Student: The target is a Leucine Rich Repeat (LRR)-containing protein from Owenweeksia hongkongensis, and the binder is a 64-residue minibinder.
Target sequence: MIWSMPARFFLLTSALLFVASSGFCQKFKNLETALKSPEKVTTLELRKDKLTSIPSEILAFKNLEILDLSNNQISEVKVDLSVLTKLHTIILSKNKLARFPMEFSSIPNLKILGLDRNPIDSIPDAIIQFRALEQLDLWDCDIEYVSLEILNMPNLSYLDLRNTYFKSEELKWISEGSKTIELKSTYGCNCD
Starting binder, the first parent sequence: MDKDEAEDLLIYVWREYNDRKKIIMKIDEKEEEKFLDKLSKIDDEEEATEEIEKFLQKVVDEQQ

Tutor: Every structure and every effect discussed here is computed by a model; none has been measured in an experiment.

Student: The first variant is D4N, near the start of the binder's helix 1. What does it do?

Tutor: It is predicted to be helpful, so D4N is carried into the parent sequence. In the parent, the binder's D4 lies against the target's R47 and forms a salt bridge with the target's K48. N4 stays against R47 but, having no charge, gives up the salt bridge. The contacts therefore don't explain the gain; they show only that the charge at this position is dispensable in the model.

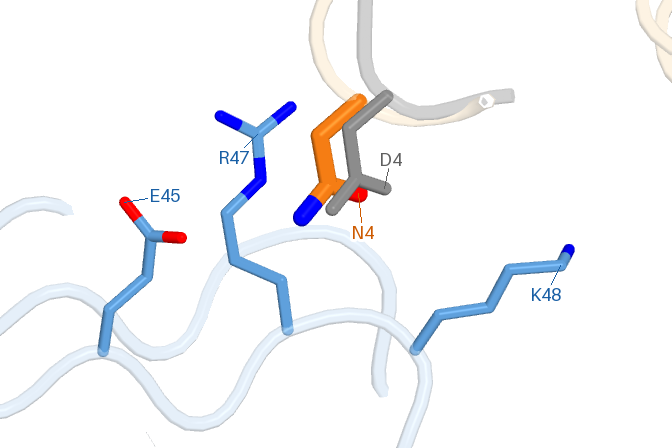
Close-up of D4N, with the old side chain in gray, the new one in orange and the target's E45, R47 and K48 in blue. These views use one predicted model apiece and draw its polar contacts as dashes; the text goes by what most predictions agree on, which may be fewer bonds.

Student: Next is Y12F+I24P+E32D+E33K. Y12 is in helix 1, I24 in the loop after it, and E32 and E33 in helix 2. How does that combination fare?

Tutor: It is inferior by the score, and the parent sequence stays as it was. F12 touches the target's M5, where Y12 touched R8 and L11. P24 loses I24's contacts with the target's N163 and T186. D32 no longer makes E32's salt bridges with the target's K94 and R117, and K33 has no steady contact. The binder also shifts in its modelled pose, gaining some polar contacts and losing others. A likely contributor is charge: K33 puts a positive side chain near the target's lysines. Still, four mutations came together, so none can be blamed alone.

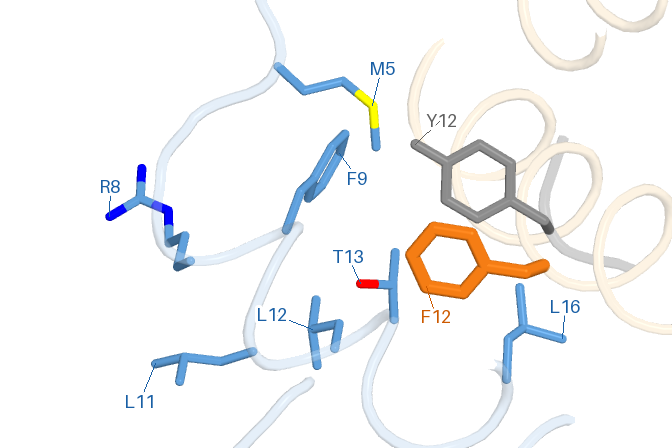
Close-up of Y12F with the target's M5, R8, F9, L11, L12, T13 and L16.

Student: What about D2S+E7D+K22Q+E29D? That covers the N-terminal end, helix 1, the loop and helix 2, and two of the four only shorten an acid.

Tutor: This variant is predicted to destabilize the complex, so it is set aside. Yet the listed contacts look largely preserved. D7 keeps E7's salt bridge with the target's R117 and swaps a hydrogen bond to N71 for a salt bridge with R47. Q22 still rests on the target's Y187, and D29 still pairs with the target's K96. Position 2 has no steady contact either way. The contacts don't account for the loss, and the set doesn't reveal which mutation matters.

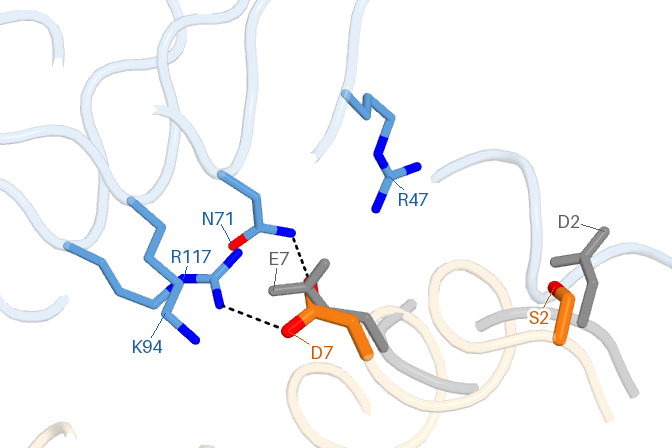
Close-up of E7D and D2S with the target's R47, N71, K94 and R117.

Student: Then L9V+E33R: a trimmed hydrophobic residue in helix 1 and a reversed charge in helix 2.

Tutor: By the score, it is inferior to the parent sequence, which remains in place. L9 lies against the target's W3, and the smaller V9 loses that contact. E33 sits only loosely near the target's K48 and K94, and R33 makes no steady contact at all. Lost hydrophobic surface at 9 and like charges at 33 are both plausible reasons, but the two mutations can't be separated here.

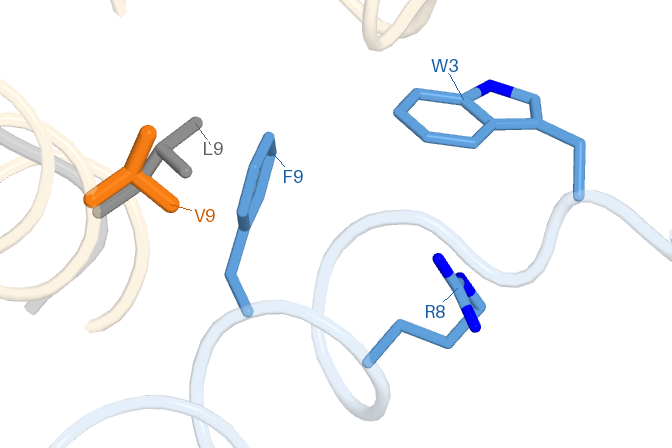
Close-up of L9V with the target's W3, R8 and F9.

Student: Now N18M+D19L+K22P+E45R. N18 and D19 are near the end of helix 1, K22 is in the loop, and E45 is in helix 3.

Tutor: It is predicted to be strongly harmful, and the parent sequence is kept. M18 replaces N18's hydrogen bond to the target's N163 with contacts to W139 and N163. D19 had a salt bridge with the target's R162, whereas L19 only grazes that residue. P22 keeps contact with the target's Y187, and position 45 has no steady contact before or after. Elsewhere, N4, I24 and K26 each lose a contact. Losing the negative charge opposite R162 probably hurts, though the variant doesn't isolate it.

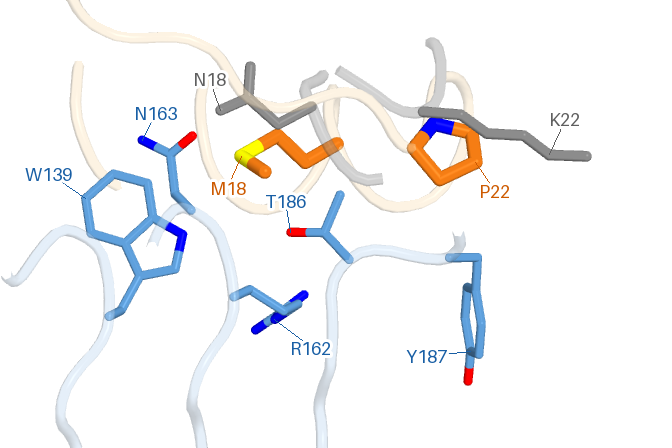
Close-up of N18M and K22P with the target's W139, R162, N163, T186 and Y187.

Student: I24V stands alone, in the loop. Does removing one carbon matter?

Tutor: It is predicted to be harmless: the score is about the same, and the parent sequence doesn't change. V24 still lies against the target's N163 but loses T186. The modelled pose shifts too, so D2 and N4 gain polar contacts while N18, M25 and K26 lose theirs. Valine is still hydrophobic, which may be why the swap is tolerated.

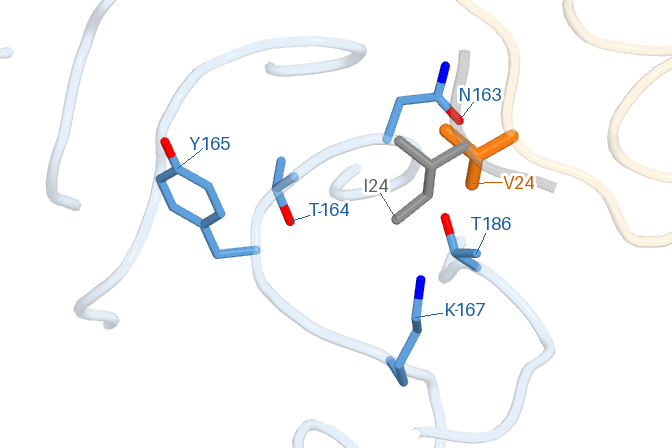
Close-up of I24V with the target's N163, T164, Y165, K167 and T186.

Student: I24V returns in E7D+I11V+I24V+M25L, alongside two helix 1 mutations and another in the loop.

Tutor: This one is superior by the score, and all four mutations enter the parent sequence. D7 forms salt bridges with the target's K94 and R117, where E7 had R117 and a hydrogen bond to N71. V11 still lies against the target's R117, and V24 touches both N163 and T186. At position 25, the hydrogen bond to the target's N163 comes from the binder's backbone, so it survives the change to leucine. I24V was neutral by itself, so it may not be the main source of the gain, but the other three aren't separated.

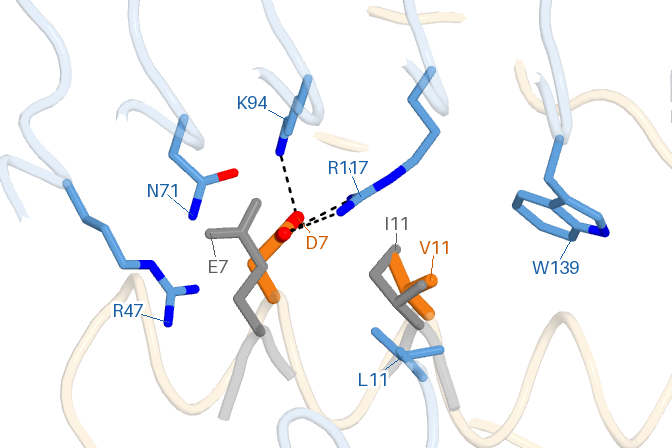
Close-up of E7D and I11V with the target's L11, R47, N71, K94, R117 and W139.

Student: D7Q+N18A follows, both in helix 1. One removes a charge and the other shortens a polar side chain.

Tutor: The pair is predicted to stabilize the complex and becomes part of the parent sequence. This happens despite visible losses. Q7 gives up D7's two salt bridges and rests on the target's N71, while A18 loses N18's hydrogen bond to N163 and touches it only lightly. W14 gains contact with the target's R117, but V24 and K26 each lose one. Counting polar contacts would have given the wrong forecast, and this variant alone can't say which mutation helps.

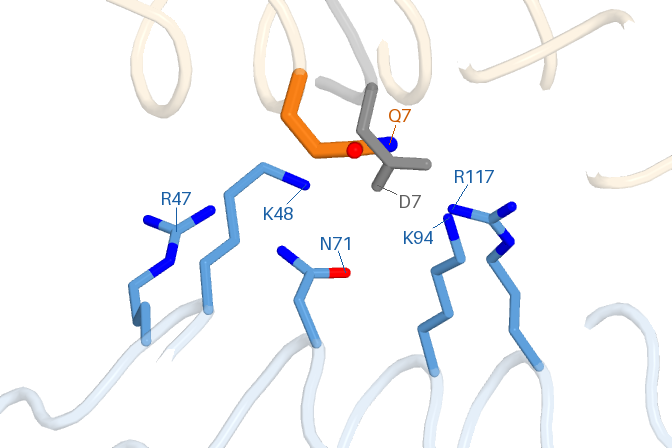
Close-up of D7Q with the target's R47, K48, N71, K94 and R117.

Student: Q7L+K22Q+E46D+E50K makes position 7 hydrophobic and also changes the loop and helix 3. What happens?

Tutor: Little changes: the variant scores about the same, and the parent sequence stays. L7 lies against the target's N71 and K94, and Q22 keeps K22's contact with Y187. Positions 46 and 50 have no steady contact with the target in either version. E33 loses its salt bridge with K48. Mutations far from the target would be expected to matter little to direct contacts, which fits the result for helix 3.

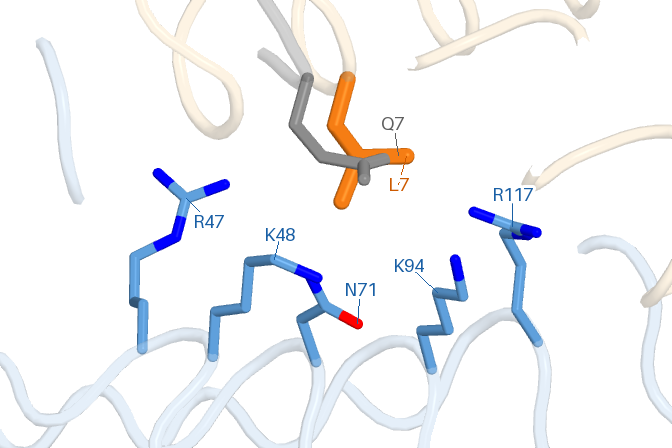
Close-up of Q7L with the target's R47, K48, N71, K94 and R117.

Student: E32Y+E33W puts two aromatic residues side by side in helix 2, facing the target's basic patch.

Tutor: It is predicted to be harmful, so both glutamates remain. Y32 still touches the target's K94 and hydrogen-bonds to R117, and W33 lies against K94. What disappears is E32's pairing with K94 and R117, and E33's with K48 and K94. Aromatic contact probably doesn't make up for two lost negative charges beside so many positive ones, even though Q7 and K26 each gain a hydrogen bond.

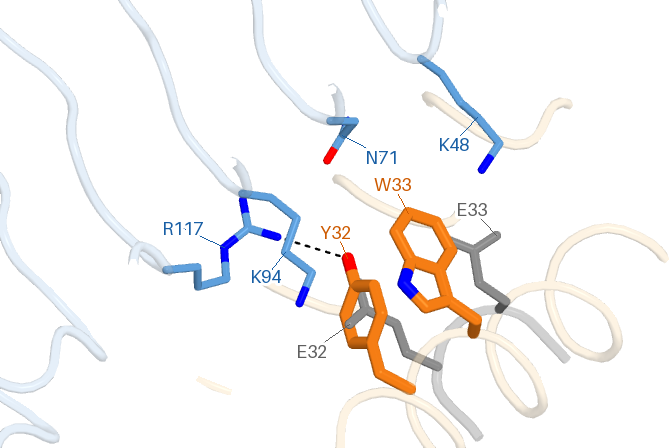
Close-up of E32Y and E33W with the target's K48, N71, K94 and R117.

Student: Q7D, tested by itself, restores the acid at position 7.

Tutor: The score barely moves, and the parent sequence keeps Q7. D7 regains salt bridges with the target's K94 and R117 and a hydrogen bond to N71, while W14 loses its contact with R117. The comparison is informative: this variant is the earlier parent sequence plus N18A only. Since it scores about as well as the current one, N18A probably supplied most of the gain seen with D7Q+N18A.

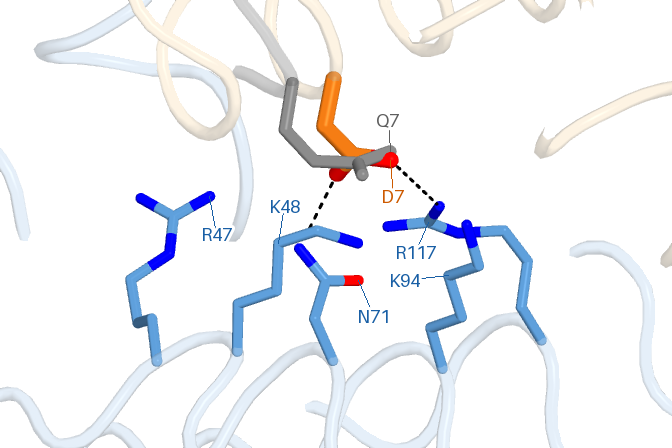
Close-up of Q7D with the target's R47, K48, N71, K94 and R117.

Student: E16Y is another single mutation in helix 1.

Tutor: It is predicted to be neutral, and E16 stays. Neither E16 nor Y16 makes a steady contact with the target. Adding a large aromatic ring brings no benefit where it finds nothing to rest on.

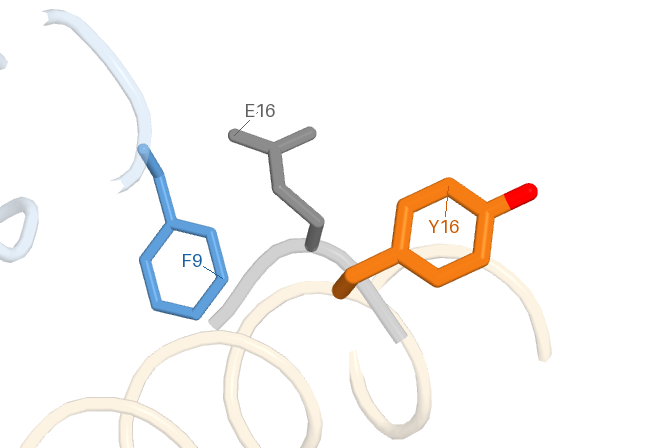
Close-up of E16Y with the target's F9.

Student: N4V+E16M+E50H returns to position 4 and swaps two other residues.

Tutor: There is no clear effect, so the parent sequence is unchanged. V4 lies against the target's K48 instead of R47. Positions 16 and 50 remain without steady contacts, while Q7 loses N71 and E33 loses its salt bridge with K48. Within this set, a hydrophobic residue at 4 is tolerated but brings no advantage over asparagine.

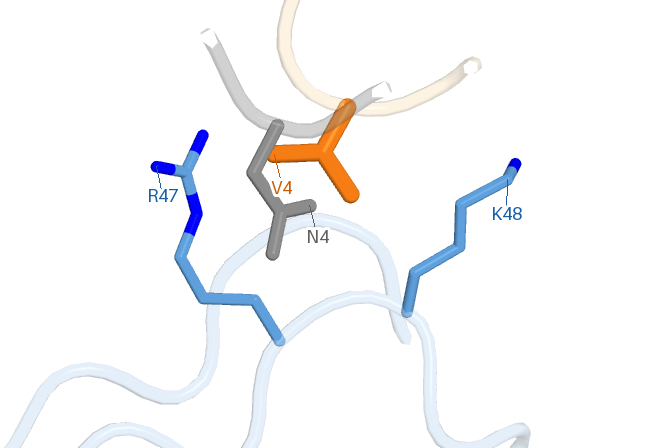
Close-up of N4V with the target's R47 and K48.

Student: K3E+Q7D+L10Y acts on helix 1 only. K3E reverses a charge, and Q7D comes back with company.

Tutor: The variant is superior by the score, and its three mutations join the parent sequence. K3 sits loosely near the target's K48, and E3 forms a salt bridge with it: opposite charges now meet where like charges did. D7 also pairs with K48 and hydrogen-bonds to N71. Position 10 has no steady contact before or after. E32 and E33 each lose a salt bridge, while V24 and K26 each gain a contact. Because Q7D alone was neutral, K3E is a reasonable candidate for the gain, but L10Y or the combination could also contribute.

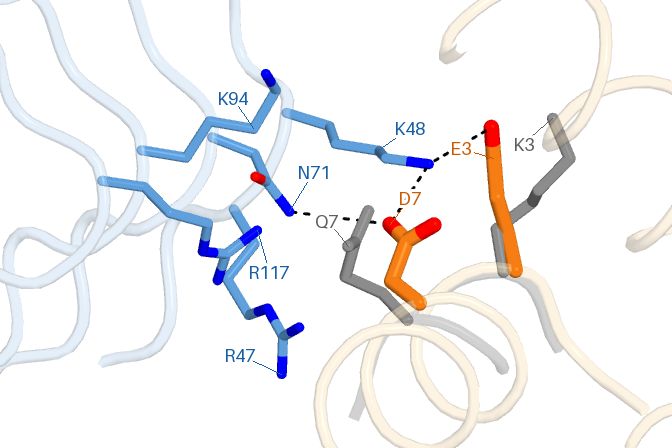
Close-up of Q7D and K3E with the target's R47, K48, N71, K94 and R117.

Student: And L25T+E29M, in the loop and helix 2?

Tutor: It is predicted to destabilize the complex severely, and the parent sequence stands. T25 keeps the backbone hydrogen bond to the target's N163. M29, however, has no charge, so E29's salt bridge with the target's K96 is gone and only slight contact remains. D7 and V24 also lose contacts. The lost charge is a plausible cause, but the change from leucine to threonine may matter as well.

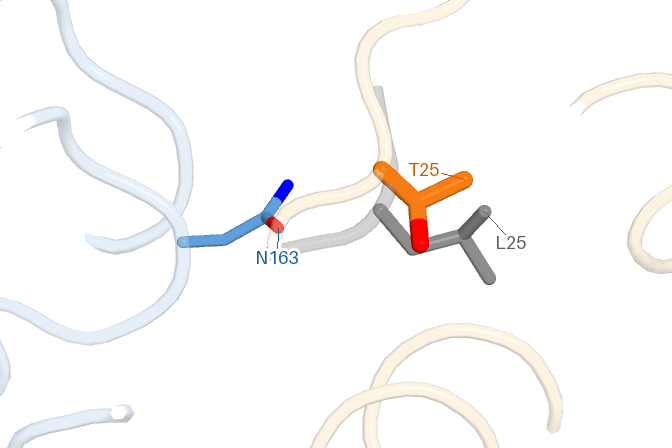
Close-up of L25T with the target's N163.

Student: Which design is the best overall, and what does this target want from a binder?

Tutor: The best is the parent sequence that includes K3E+Q7D+L10Y, predicted to be far superior to the starting design.
Best design: MDENEADDLYVYVWREYADRKKIVLKIDEKEEEKFLDKLSKIDDEEEATEEIEKFLQKVVDEQQ

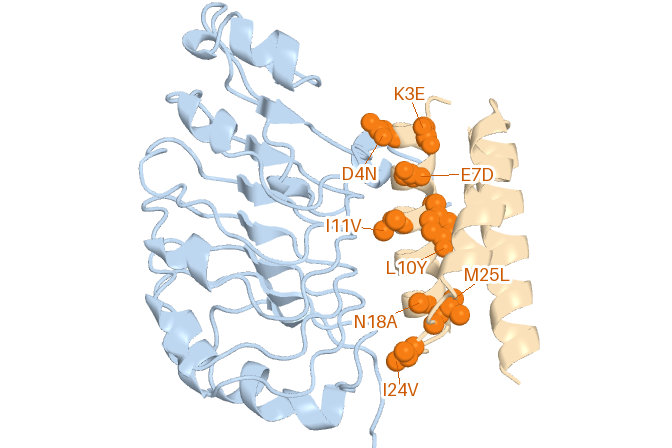
The whole final complex, with the target in pale blue, the binder in pale orange and the side chains that differ from the start as orange spheres.

Above all, the predictions favor negative charge facing the target's basic residues. In the best design, E3 and D7 pair with K48, D8 with R47, R15 with D116, D137 and D160, D19 with R162, E29 with K96, and E32 with K94. Keep acids at 29 and 32, preferably glutamate: every variant that changes either one scores worse, though always alongside other mutations. Position 33 also favors glutamate, since lysine, arginine and tryptophan all appear in losing sets. D19 looks worth keeping, on the evidence of one combined variant.

More charge isn't always better, however. Asparagine beats aspartate at 4, and position 7 accepts aspartate, glutamine or, within a neutral set, leucine. At 18, small alanine is favored over asparagine, while methionine appears only in a strongly harmful set.

In the loop, valine suits position 24, and proline there is best avoided. Leucine is the safer choice at 25, although its hydrogen bond comes from the backbone. K22 rests on Y187; glutamine there gives mixed results in combinations, and proline appears only in the strongly harmful set. W14 lies against R117, W139 and D140, and K26 reaches D140, C141 and N163. Neither was mutated, so their value is inferred from contacts alone. Positions 16, 46 and 50 make no steady contact, and changing them offers little.